Scientist: The target, a HicB-like antitoxin domain-containing protein, has a single cysteine, and it sits in the binding site, where a loop runs into a strand.

The target sequence is: MKKHYKTLFEPQDEGGYTVTVPSLPGCISEGDSFDEALANIKEAIALYIESLKADGLPAPEENHLFLEIETYIEETTGA

The starting minibinder is: NFFSEKEVLERFVKFALRYIIYLLEKGRSKRRAETYVLRLRDLAEKAEESGDEKISKFADEFIDEVEEGIEKNWSAEEFKELEEEILEKLAKL

Predicted complex (target, then binder):
Amino acid sequence: MKKHYKTLFEPQDEGGYTVTVPSLPGCISEGDSFDEALANIKEAIALYIESLKADGLPAPEENHLFLEIETYIEETTGA
Amino acid sequence: NFFSEKEVLERFVKFALRYIIYLLEKGRSKRRAETYVLRLRDLAEKAEESGDEKISKFADEFIDEVEEGIEKNWSAEEFKELEEEILEKLAKL
């Protein structure tokens, strides 16, 4: 069964990424590269869903909406 | 369908331990487990700023035990035993 979950890739200062899944609280992984982090979070999601199933719980549905918002902010004149 | 704060903590604990066990059984390096624990600590610190103090303290204590187990080179079985102990404590919270 194919499921879709939005993920957050946070670049780390030392390189690599930490990845979280907002719809699956506590589902976290990491990787030293984007491709590694992507592979690892896919494994983490699968393990998370398997854990929910083992406990008799349904997998949460994705309900997050990520938007890029352009806005204007007032510049503070240097004093 | 919303998880309670205690249910979120339960998911956090279960997943963290099962992921550590998975890494160990897969033969991944201790470094991978150590890095993962650092990310758990960062997440718990952010939750402490905005969450229930009792829940935050439990999460911090849990992460301390996991980190110690990694430092002592615990086996997958030892982490499975920790899972049982932690879930019993969580049920009383």

What surrounds that cysteine?

Colleague: Target C27 leads into a strand carrying I28, S29 and E30, and nearby is a target helix bearing E43, A44, L47, Y48, S51, L52 and D55. The binder's first helix lies mainly against that helix, and its second against the strands. Every structure and binding effect here comes from computation rather than measurement. Each variant is compared with the reference, the best design so far.

Scientist: Pick the word for the predicted binding of the binder's E34R variant: stronger or weaker?

Colleague: Neither; about equal. Position 34 is in the second helix, and neither glutamate nor arginine keeps a steady contact with the target, so the charge reversal apparently has nothing to act on. The starting design remains the reference.

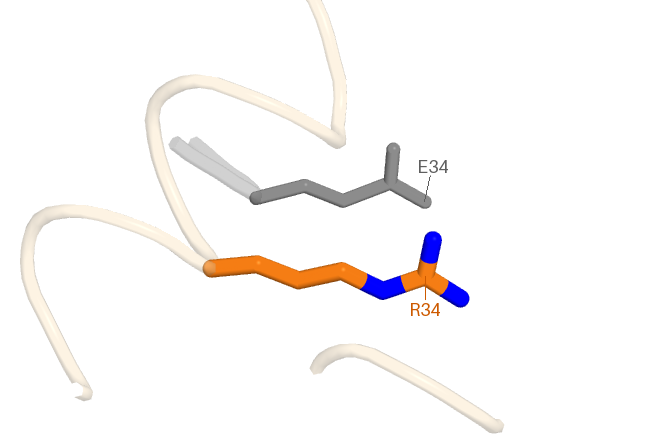
E34R, with no target residue near enough to draw; in the close-ups, old side chains are gray, new ones orange and target residues blue. Only one of the repeated predictions is pictured each time, with dashes for its possible hydrogen bonds; the discussion ignores those that don't recur across predictions.

Scientist: True or false: S50T weakens the binder's predicted hold on the target.

Colleague: False; it barely shifts. Threonine adds a methyl group to this second-helix position, but like serine it has no lasting contact with the target. The mutation is not kept.

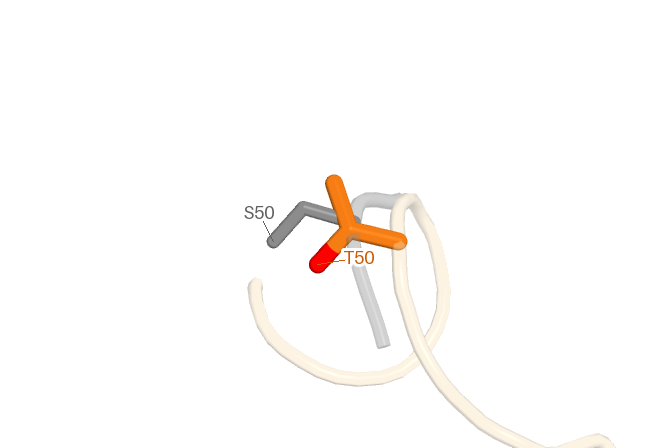
S50T, with no target residue close enough to appear.

Scientist: Good or bad for binding: F3W, T35K and L40M together?

Colleague: Neither, by prediction. In the binder's opening loop, F3 rests on target P60, and the larger tryptophan also reaches P25 and L52. In the second helix, K35 keeps threonine's packing on target E30 and adds salt bridges to E30 and D32, while M40 loses leucine's faint touch on I28. Binder R39 also shifts toward I28, giving up target Q12 and a salt bridge to E14. Gains and losses may cancel, and the reference stands.

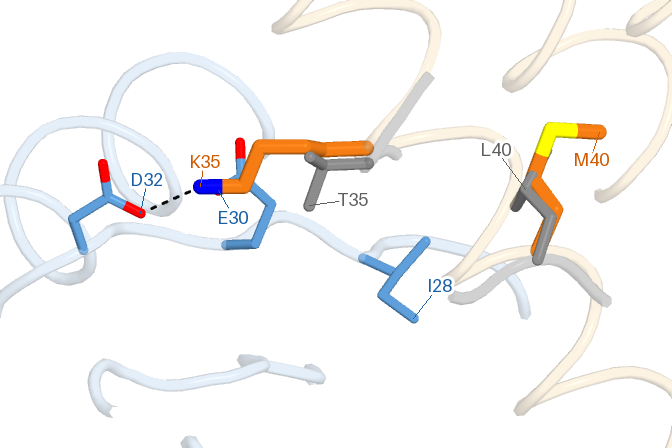
T35K and L40M beside target I28, E30 and D32.

Scientist: After T35K, L40M and G51M, does the binder bind more or less avidly?

Colleague: Apparently neither; modelled binding looks unchanged. K35 bridges to target D32, M40 only grazes I28, and loop position 51 stays clear of the target. Binder R18 and R39 gain hydrogen bonds, but R11 and R32 lose their salt bridges to target D55 and E30. It looks like an even trade, and nothing carries forward.

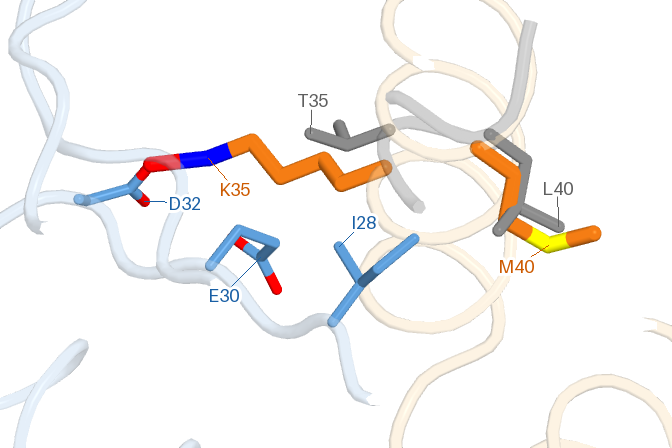
T35K and L40M, shown with target I28, E30 and D32.

Scientist: Does the variant with R11Y and F15T bind more tightly than the reference?

Colleague: No; predicted binding is weaker. Both positions are in the first helix. R11 lies against target L52 and pairs with D55, while F15 nestles among C27, A44, L47 and Y48. The variant has no reliable modelled placement, so its contacts are unknown. Tyrosine lacks the positive charge and threonine is much smaller than phenylalanine, so either could be responsible.

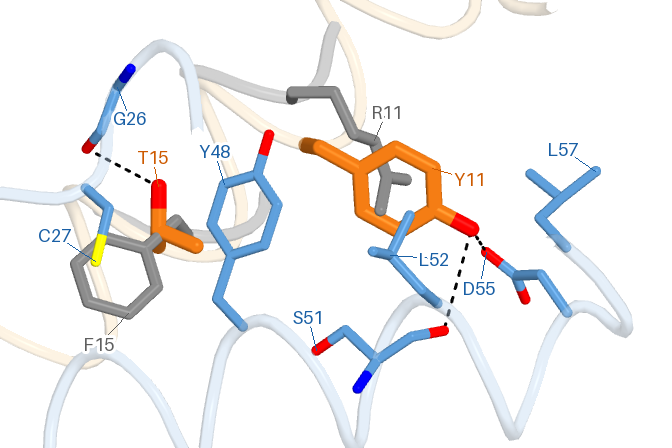
R11Y and F15T near target C27, Y48, L52 and D55.

Scientist: Is Y19L something I'd regret ordering, binding-wise?

Colleague: Probably; predicted binding gets worse. Y19, in the first helix, packs on target A44 and L47 and hydrogen-bonds to S29, linking the target's helix and strand. With leucine, the binder cannot be placed with confidence. Leucine is hydrophobic but shorter and has no hydroxyl, so I infer that reach, hydrogen bonding or both matter here.

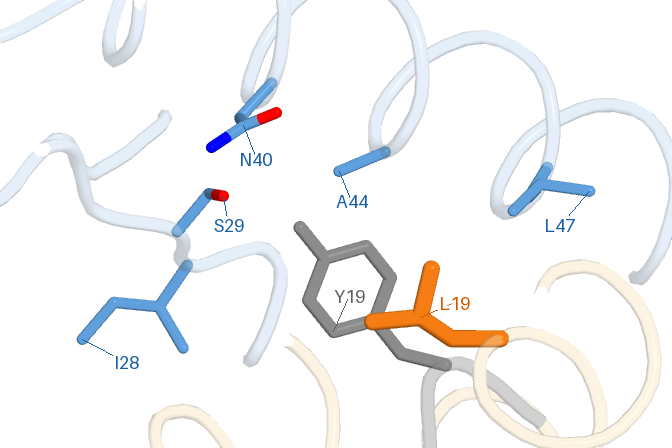
Y19L among target I28, S29, N40, A44 and L47.

Scientist: Stronger or weaker, with R11M and F15L?

Colleague: Weaker, the prediction says. Again the binder's position is too uncertain to read contacts from. These are gentler substitutions, yet methionine cannot form R11's salt bridge with target D55, and leucine offers less surface than F15's ring to the patch around C27 and Y48. Because the two change together, neither can be singled out. The start is still the reference.

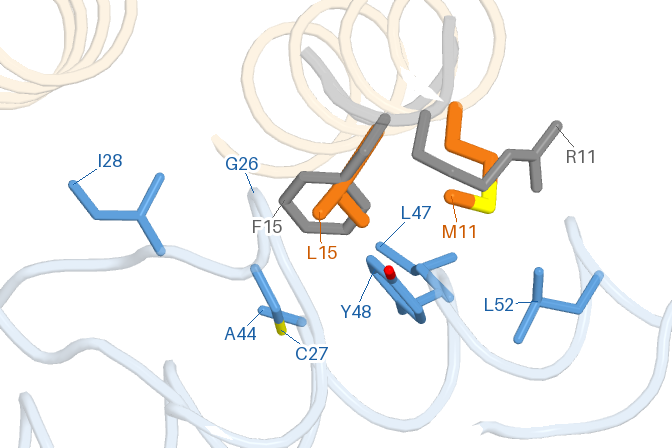
F15L and R11M with target C27, A44, L47, Y48 and L52.

Scientist: True or false: N1S, T35K and Y36I together make a weaker binder.

Colleague: False; it is predicted to be a far stronger one. Position 1, at the loop's tip, has no steady contact before or after. K35 adds salt bridges to target E30 and D32. In the second helix, Y36 lay on target I28, whereas the smaller isoleucine packs on S29. Binder R39 moves onto I28, leaving Q12 and E14, and Y19 now packs on S29 too.

A compact side chain at 36 may let the helix settle against the strand. T35K appeared earlier without a net gain, which points toward Y36I, but no variant isolates it. This becomes the reference, with all three mutations.

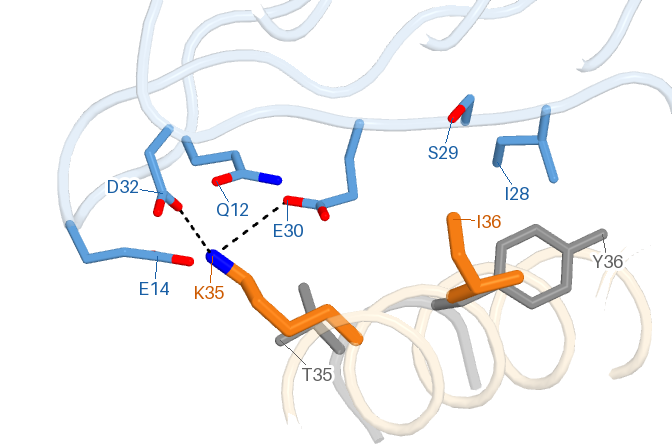
T35K and Y36I facing target I28, S29, E30 and D32.

Scientist: Good or bad for binding: Y22R, R39N and L40F?

Colleague: Very bad, as modelled. Y22, in the first helix, hydrogen-bonds to target E43 and packs on E43 and L47; arginine keeps L47 but pairs with E50 instead. In the second helix, R39 stretches across target T18, I28 and E30, while the short asparagine reaches only I28. F40 packs on I28 as leucine did. Binder R31 and R32 also lose their salt bridges to D32 and E30, though new ones form elsewhere. A looser grip on the strands is a plausible cause.

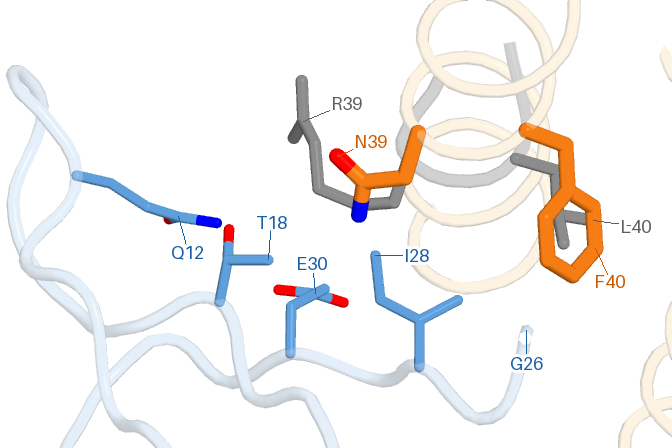
R39N and L40F over target T18, I28 and E30.

Scientist: After F15D, R31F and R39Y, is the target bound more or less avidly?

Colleague: Far less avidly, the prediction suggests. No dependable arrangement of the complex emerges, so I can only reason from the reference. Aspartate would put a charge into F15's hydrophobic patch, phenylalanine cannot replace second-helix R31's salt bridge to target D32, and tyrosine removes R39's charge beside E30. Any of these could hurt.

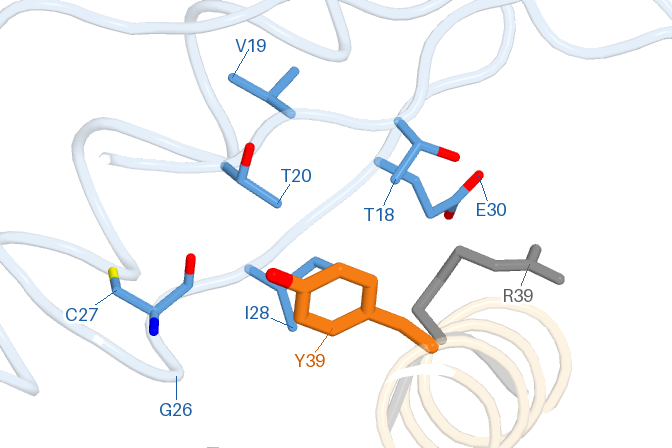
R39Y, with the variant overlaid on the earlier design's pose, near target T18, I28 and E30.

Scientist: Does R39F alone bind more tightly than the reference?

Colleague: No; computed binding is much weaker. Phenylalanine still packs on target T18 and I28 but loses E30. Binder R32 and K35 both lose their salt bridges to E30, with R32 turning to E43, and I36 leaves S29. This isolates position 39, where hydrophobic bulk is not enough. Arginine's long, flexible chain and charged tip seem to suit a surface where an isoleucine adjoins a glutamate.

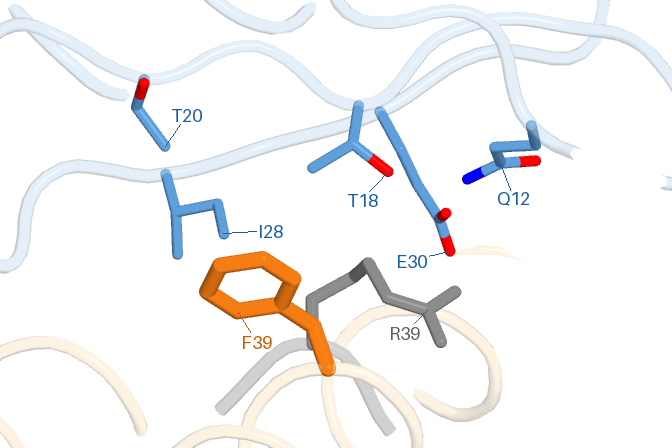
R39F against target T18, I28 and E30.

Scientist: Would I regret ordering Y19W?

Colleague: Probably; predicted binding gets far worse. The reference's Y19 packs on target S29, A44 and L47 and hydrogen-bonds to S29, but with tryptophan the binder finds no convincing position. Since the smaller leucine also lost ground, I infer that this spot wants tyrosine's particular shape and hydroxyl. The reference is unchanged.

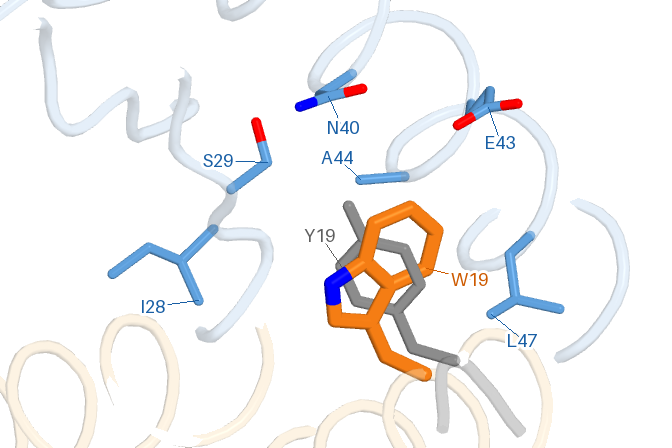
Y19W surrounded by target S29, N40, E43, A44 and L47.

Scientist: Pick the word for F3W with Y22L: stronger or weaker?

Colleague: Stronger, by prediction. In this reference F3 has no steady contact, whereas tryptophan reaches target P25, L52 and P60. L22 keeps packing on E43 but gives up tyrosine's hydrogen bond and its contact with L47. Binder F15 and R18 now pack on L47, and K26 forms a salt bridge with E43. The larger ring may anchor the loop while the smaller leucine makes room for its neighbors. F3W was in an earlier neutral variant, so the credit can't be divided. Both mutations enter the reference.

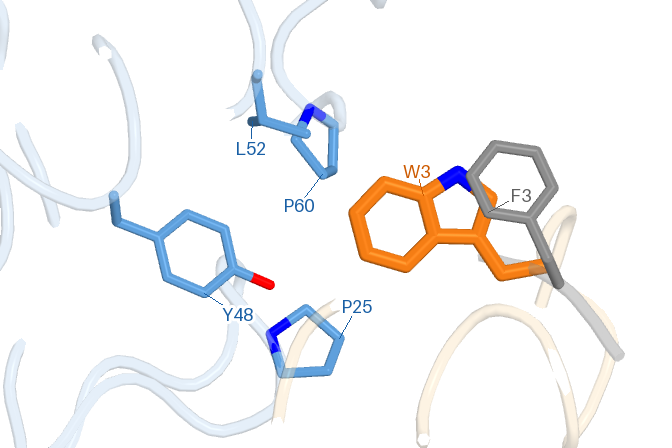
F3W beside target P25, Y48, L52 and P60.

Scientist: True or false: A33L makes the binder weaker.

Colleague: False; it is expected to bind more strongly. Neither alanine nor leucine at this second-helix position contacts the target steadily. Elsewhere, binder K26 gains packing on target E43, binder R28 loses a salt bridge to E43, and binder E10 no longer sits near the like-charged D55. The contacts don't clearly explain the gain, though leucine might steady the binder's own fold. A33L is carried forward.

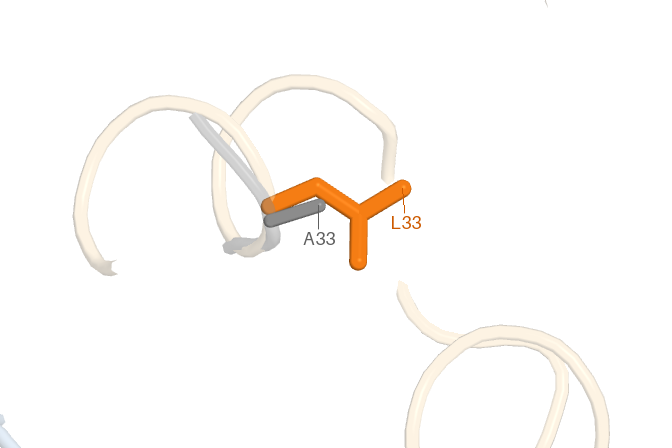
A33L, with no target residue within drawing range.

Scientist: Good or bad for binding: F2Y, W3V and Y19H?

Colleague: Very bad, according to the prediction. In the reference's opening loop, F2 rests on target P60, and W3 on L52 and P60. The variant's placement is too doubtful to give contacts. Valine removes most of W3's surface, tyrosine adds a polar group at 2, and histidine may be too short to reproduce Y19's bond to S29. That fits the earlier results at 19 without isolating the cause.

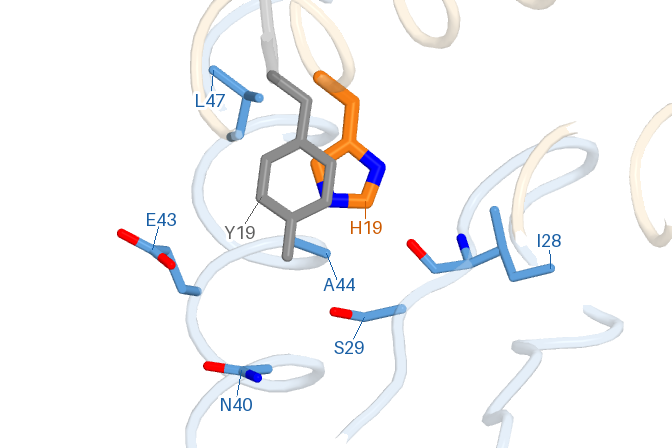
Y19H amid target S29, N40, E43, A44 and L47.

Scientist: After F12R, R39M and L40E, more avid or less?

Colleague: Much less, it seems from the model. In the first helix, F12 only brushes target G26, and arginine packs against it. M39 covers target I28, S29 and E30 but loses T18 and carries no charge. E40 abandons leucine's contact with I28, and binder I36 and L43 lose S29 and G26. A glutamate probably suits that nonpolar stretch poorly, though the three effects can't be separated. None is kept.

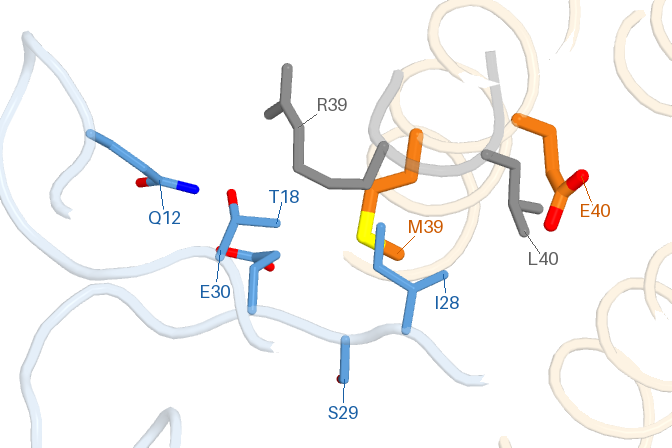
R39M and L40E near target T18, I28, S29 and E30.

Scientist: Which design comes out best overall?

Colleague: The one carrying N1S, F3W, Y22L, A33L, T35K and Y36I. It has a confidently modelled interface and is predicted to bind far better than the start.

Its sequence is: SFWSEKEVLERFVKFALRYIILLLEKGRSKRRLEKIVLRLRDLAEKAEESGDEKISKFADEFIDEVEEGIEKNWSAEEFKELEEEILEKLAKL

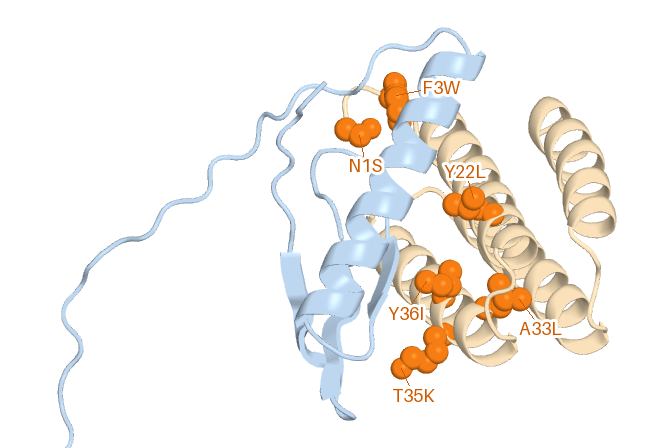
The final complex, with the target pale blue, the binder pale orange and the side chains that differ from the start as orange spheres.

Scientist: So what does this target want from a binder?

Colleague: The predictions favor tyrosine at binder 19, joining target S29 to A44 and L47, and arginine at 39, lying across T18, I28 and E30. Single mutations support both. With less certainty, they favor phenylalanine at 15 in the patch around target C27, aromatics at 2 and 3 near P60, compact hydrophobic residues at 22 and 36, and leucines at 40 and 43 against I28. Leucine at 33 helps without touching the target.

Around that core they favor positive side chains: binder R11 and K14 for target D55, K26 for E43, and R31, R32 and K35 for D32, E30 and E14. They argue against replacing Y19 or R39 and, more tentatively, against shrinking F15, removing R11's charge, or putting acidic residues at 15 or 40.